Client: The target is a CARDB domain-containing protein from Haloarcula, possibly just one domain of it.

Target sequence: MQLTNTGSTTQEFEFTVTVDRETVYEETHTVAADEDGATVELDDALPDRQGTITIATTIAGTDISEETTFDDDNCYDVIVEYTGDNVVHWQSGSSDCDAFQ

Starting nanobody, numbered sequentially along the chain: QVQLVESGGGSVQPGESLRLSCQASGRDSDIYSWAWYRQAPGKQRELVARIGPRDRTFYGDSAWGRFTISRDNTRNTVYLQMTSLNVEDTAVYYCNGQRAVGDGPRYLKFYWGRGTQVTVSS

Consultant: All the structures and binding effects here come from computation, not measurement.

Client: Predict the consequence of Y59E in the binder for target engagement.

Consultant: Probably no change in engagement. Y59, in CDR2, only grazes the target's W90, and glutamate does the same. Binder R54 loses contact with target Q101 at no apparent cost. The starting design remains the parent, meaning the best so far, on which the next mutations are made.

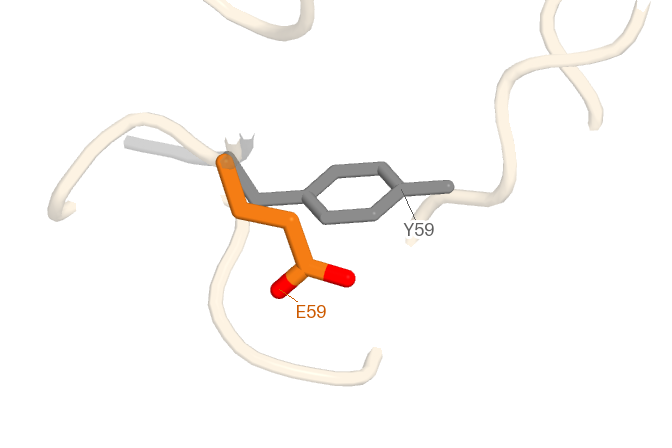
Y59E, with no target residue near enough to draw; close-ups show old side chains in gray, new ones in orange and target residues in blue. Only one of the repeated predictions is pictured each time, with dashes for its possible hydrogen bonds; some don't hold up in repeat predictions, and the text doesn't count them.

Client: How would you describe the impact of R50I, Y59N and P105R on binding?

Consultant: Strongly negative, most likely. In the parent, CDR2's R50 rests against target I79, while Y59 and CDR3's P105 just brush the target's W90 and E41. The mutant cannot be placed reliably on the target. Losing R50 is a plausible cause, but the mutations are not separated.

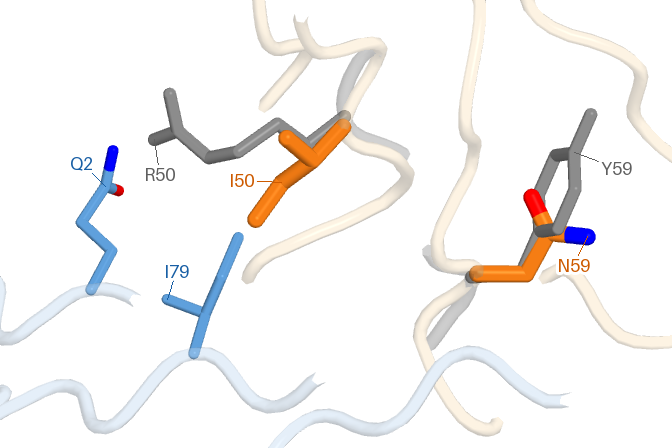
R50I and Y59N, overlaid on the parent's pose near target Q2 and I79.

Client: Tell me whether R106D leaves the binder binding better or worse than the parent.

Consultant: Worse, by prediction. R106, in CDR3, hydrogen-bonds to the backbone of target E41, partly through its own backbone. With aspartate, no dependable binding geometry emerges. I infer that a negative charge is unwelcome beside this acidic stretch.

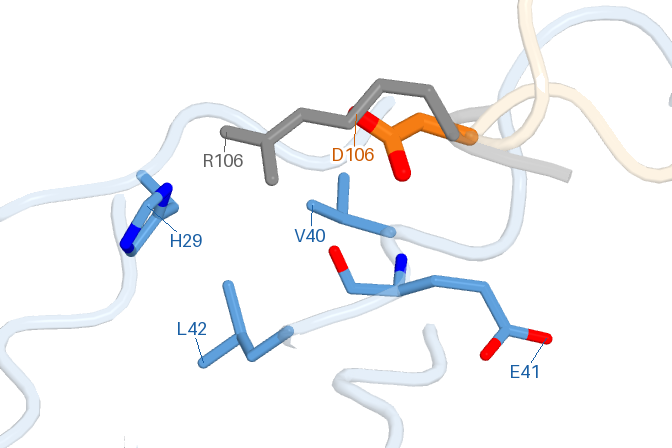
R106D beside target H29, V40, E41 and L42.

Client: Statement: F58W with L108D would impair recognition of the target. True?

Consultant: True, predicted recognition is severely impaired. CDR2's F58 nestles among the target's D77, V78, I79, W90, Q91 and S92. CDR3's L108 lies against target T39 and pairs backbones with it. The mutant's placement is uncertain, and either the larger ring or the added charge could be responsible.

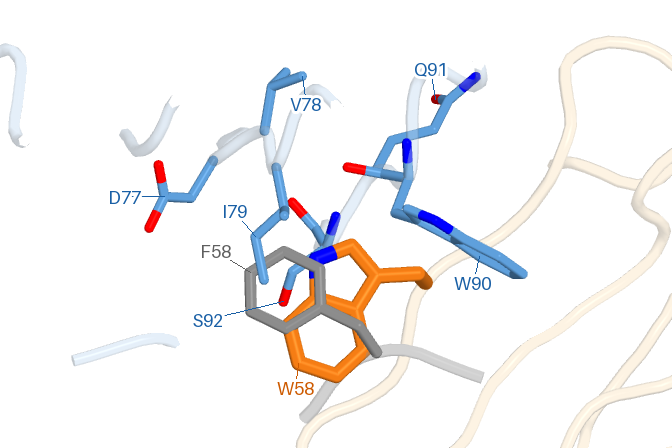
F58W among target D77, V78, I79, W90, Q91 and S92.

Client: Predict the consequence of F58R, P105G and K109Q for engagement.

Consultant: Probably much weaker engagement. In the parent, P105 and K109 of CDR3 only skim the target, near E41 and E35–D36 respectively. No convincing complex forms in the model, and I suspect the exchange of F58's well-seated ring for a flexible, charged chain, though that mutation is not isolated.

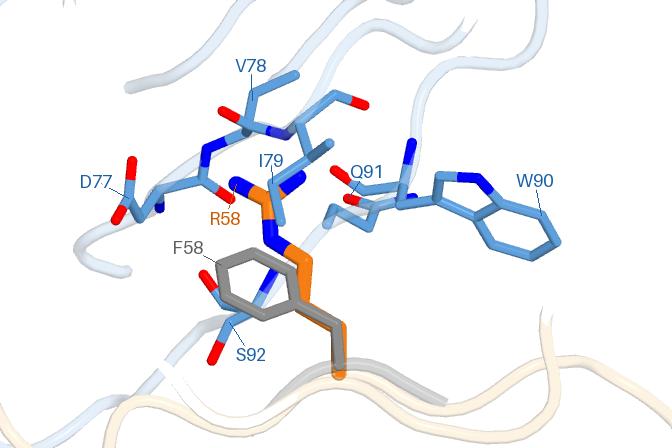
F58R, overlaid on the parent's pose at target D77–I79 and W90–S92.

Client: What impact does Y107V have on binding?

Consultant: Negligible, most likely. This CDR3 tyrosine leans on target G37 and V40, whereas valine makes only a glancing contact with target T39. The ring seems dispensable, and the parent stays.

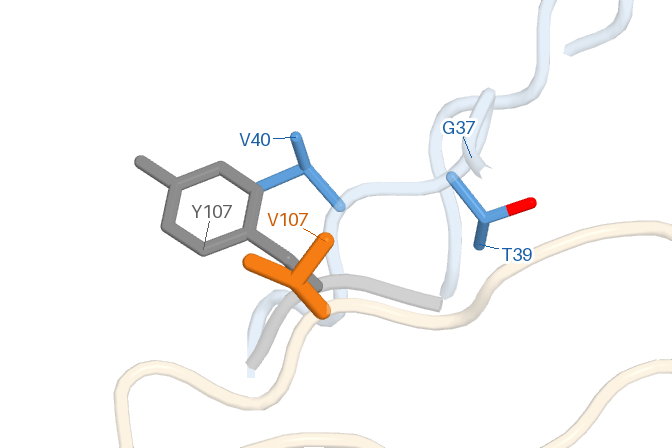
Y107V near target G37, T39 and V40.

Client: Do Y32R, P53S and F110H together leave binding better or worse?

Consultant: Far better, the predictions say, and this becomes the parent. In CDR1, Y32 hardly reaches target E41, but arginine forms a salt bridge with it. In CDR3, F110 sits against target T4, T6 and A38. Histidine instead lies along target D36–A38, pairs backbones with G37 and hydrogen-bonds to T39. CDR2 position 53 makes no lasting contact either way.

Elsewhere, binder E46, R50 and Y107 gain contacts, while Q44 loses its hydrogen bond to target D85. The charge pairing and the new hydrogen bonds could both help, but the credit belongs to the set.

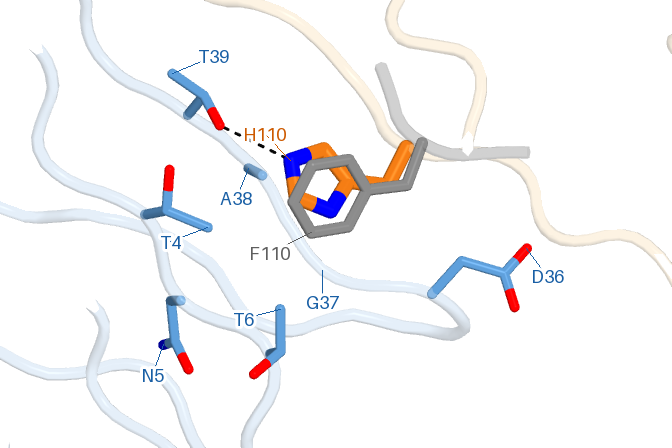
F110H with target T4–T6 and D36–T39.

Client: Statement: R32K with R56K would impair recognition. True?

Consultant: Not true; predicted recognition stays steady. K32 keeps the salt bridge to target E41. In this parent, CDR2's R56 touches target F100 and hydrogen-bonds to the backbone of A99, while lysine pairs with target D77 instead. Keeping the positive charges may be enough. The parent is unchanged.

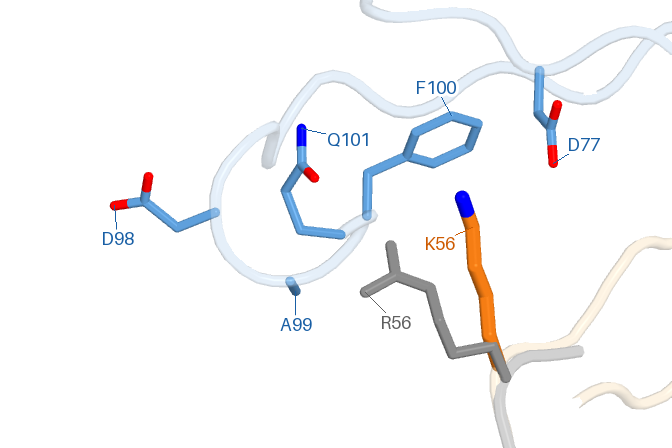
R56K near target D77 and D98–Q101.

Client: Predict what S33N and W34M do to engagement.

Consultant: Probably stronger engagement, and both CDR1 mutations are carried forward. S33 only brushes target E41, whereas the longer asparagine hydrogen-bonds to target Q2. Position 34 has no persistent target contact, so any effect there is presumably indirect. In the framework, Y37 gains a hydrogen bond to target E81, and R45 one to the backbone of target T6, although binder E46 and R50 lose contacts. The two mutations' shares are unknown.

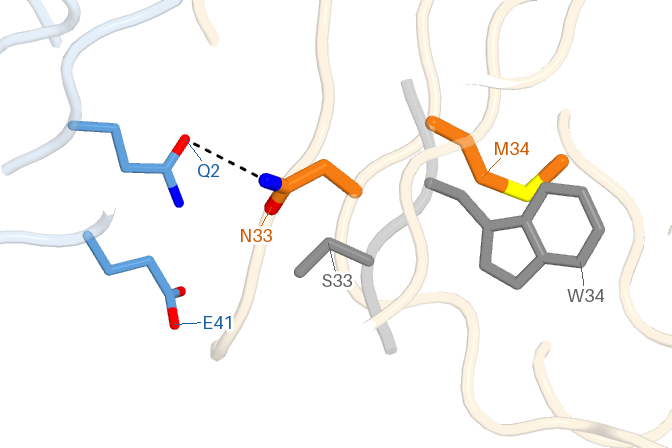
S33N and W34M, with target Q2 and E41.

Client: How would you describe the impact of F58Q with K109P?

Consultant: Strongly negative, most likely, and the model cannot settle on a pose. Glutamine replaces the ring seated by target I79 and W90 with a polar amide. K109 only skirts target D34 and G37, but proline could distort the backbone between binder L108 and H110, which both pair with the target's backbone. Either might do the damage.

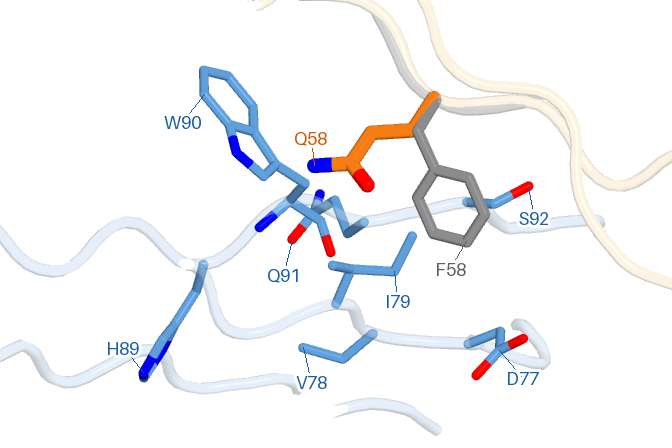
F58Q, overlaid on the parent's pose at target D77–I79 and H89–S92.

Client: Is binding better or worse with L108N alone?

Consultant: Far worse, as computed. Leucine covers target T39 and E41 and pairs backbones with T39. Asparagine still touches T39, but loses E41, and its backbone partner shifts to target A38. Binder R106 and H110 also shed contacts, and gains at binder Q98 do not compensate. A nonpolar side chain here probably holds CDR3 in register with the target strand, which also fits the earlier design containing L108D.

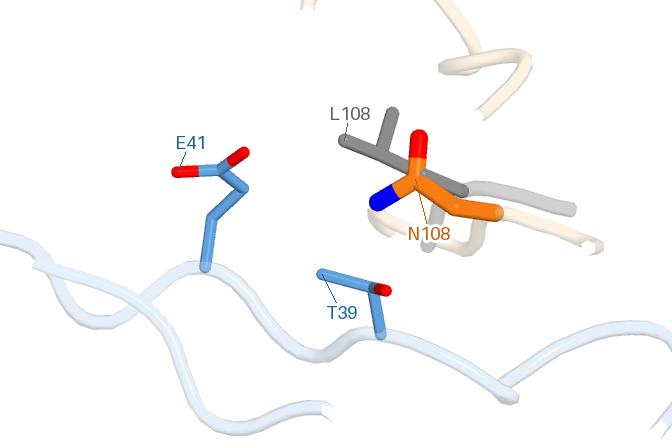
L108N against target T39 and E41.

Client: Statement: R106K would impair recognition. True?

Consultant: Not true; recognition is expected to hold steady. In this parent, R106 pairs backbones with target E41 and forms a salt bridge with target D43. Lysine keeps both, though it makes less surface contact. Set beside R106D, this suggests that charge matters more than arginine's shape. The parent keeps R106.

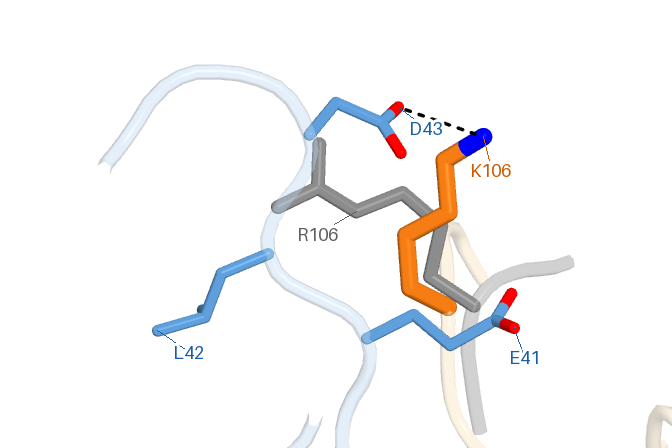
R106K beside target E41, L42 and D43.

Client: Predict the consequence of F58H and Q98R for engagement.

Consultant: Probably far weaker engagement, with no trustworthy pose. Histidine offers a smaller, more polar ring to the target's I79 and W90 patch. CDR3's Q98 hydrogen-bonds to target T39, and the bulkier arginine may not fit there. I cannot apportion the loss.

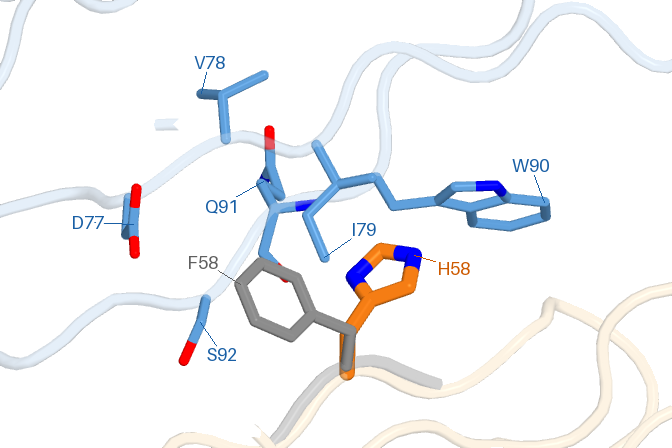
F58H, overlaid on the parent's pose at target D77–I79 and W90–S92.

Client: How would you describe the impact of G52L?

Consultant: Positive, most likely, making this the new parent. The CDR2 glycine has no stable contact, while leucine reaches target I79, which binder R50 and F58 also touch. Covering more of that hydrophobic side chain is the likely benefit. Binder N33 switches its hydrogen bond from target Q2 to E41, and binder Q98 takes over from R50 in bonding to Q2. Binder R56 gains contact with target S92, while R54 loses target Q101.

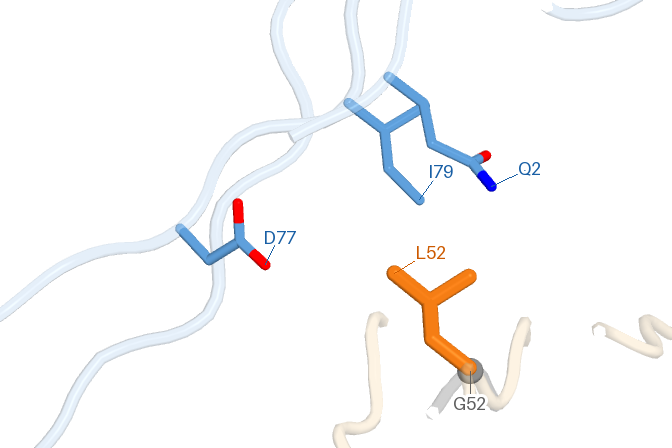
G52L near target Q2, D77 and I79.

Client: Tell me whether R56F with F58T binds better or worse than the parent.

Consultant: Much worse, by prediction, and its position on the target is unresolved. R56 now forms a salt bridge with target D77, touches target S92 and F100, and hydrogen-bonds to F100's backbone. Phenylalanine can supply neither polar interaction, and threonine is probably too small to replace F58. Both losses may count.

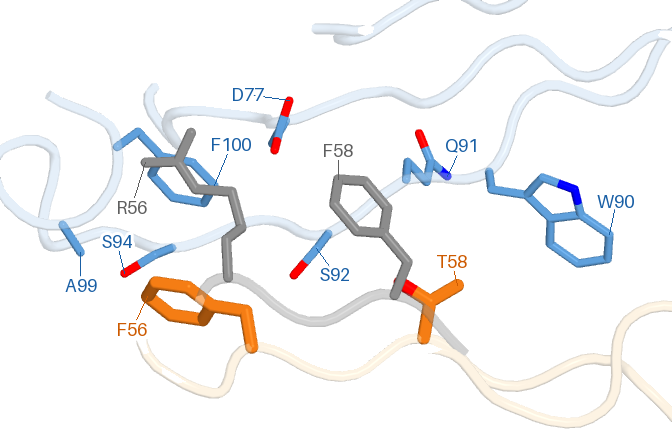
R56F and F58T near target D77, W90–S92, A99 and F100.

Client: Statement: R50K, R56Y and R106I would impair recognition. True?

Consultant: True, modelled recognition is badly impaired. K50 stays on target I79 and adds a hydrogen bond to target Q2. Y56 hydrogen-bonds to the target backbone from A99 to Q101, and I106 keeps the backbone pairing with target E41. But the salt bridges to target D77 and D43 both vanish, and binder Q98 loses contacts. The lost charge pairs probably outweigh the new bonds, though no single mutation can be blamed.

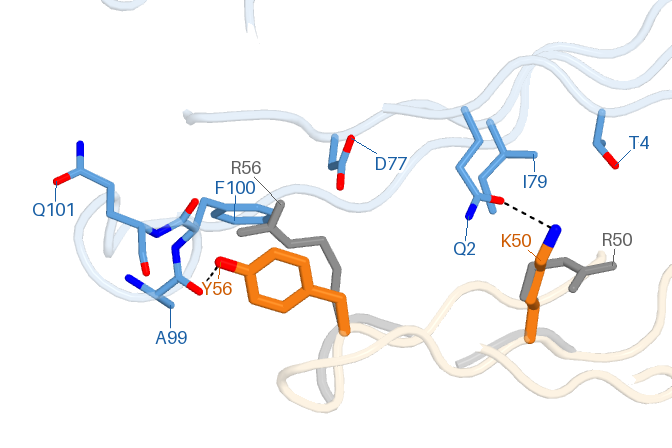
R50K and R56Y near target Q2, D77, I79 and A99–Q101.

Client: Predict the consequence of F58L for engagement.

Consultant: Probably weaker engagement. Leucine retains target I79, W90, Q91 and S92 but no longer reaches D77 or V78. Binder N33, R50 and R56 each lose a contact too. With this mutation isolated, it appears that hydrophobicity alone is insufficient and the broad, flat ring matters.

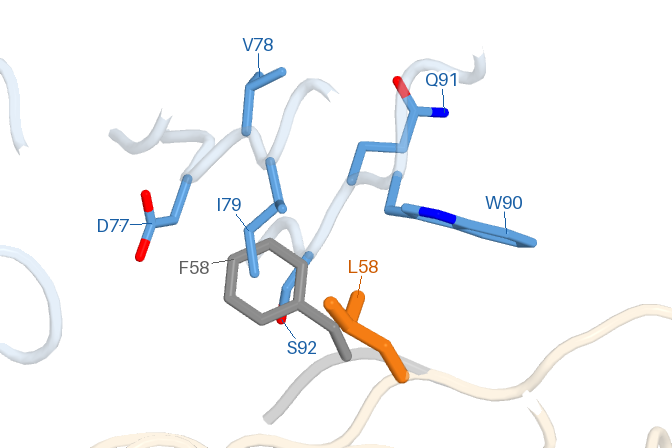
F58L among target D77–I79 and W90–S92.

Client: Which design is best overall?

Consultant: The one carrying Y32R, S33N, W34M, G52L, P53S and F110H. It is predicted to bind far better than the start, and its interface is modelled with confidence.

Final sequence: QVQLVESGGGSVQPGESLRLSCQASGRDSDIRNMAWYRQAPGKQRELVARILSRDRTFYGDSAWGRFTISRDNTRNTVYLQMTSLNVEDTAVYYCNGQRAVGDGPRYLKHYWGRGTQVTVSS

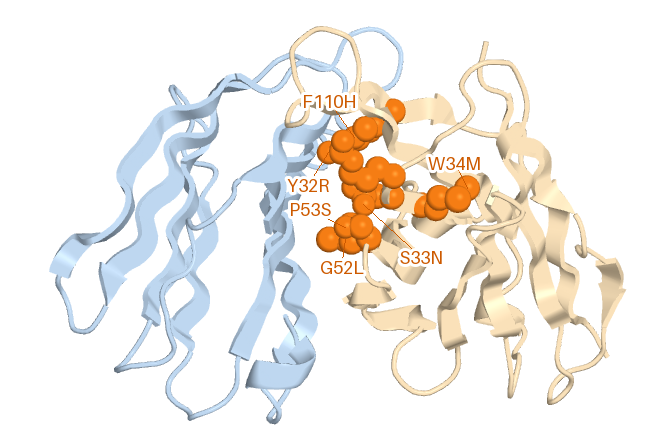
The final complex, with the target pale blue, the binder pale orange and side chains that differ from the start as orange spheres.

Client: What does this target want from a binder?

Consultant: The predictions favor nonpolar cover around the target's I79 and W90: phenylalanine at binder position 58, supported by L52, R50 and framework L47. They also favor CDR3 pairing backbones with the target from G37 to E41, with leucine at 108 and hydrogen bonds from Q98 and H110, although H110 arrives only in combination.

Positive side chains at binder positions 32, 56 and 106 suit the target's E41, D77 and D43, and lysine does about as well as arginine. Binder N33, Y37, Q44 and R45 add hydrogen bonds, while positions 59 and 107 tolerate the single mutations tried.

The predictions argue against a polar residue at 108, a negative charge at 106, and giving up the positive charges at 56 and 106 together. They also favor leaving F58 alone, since every design that replaces it is expected to bind worse.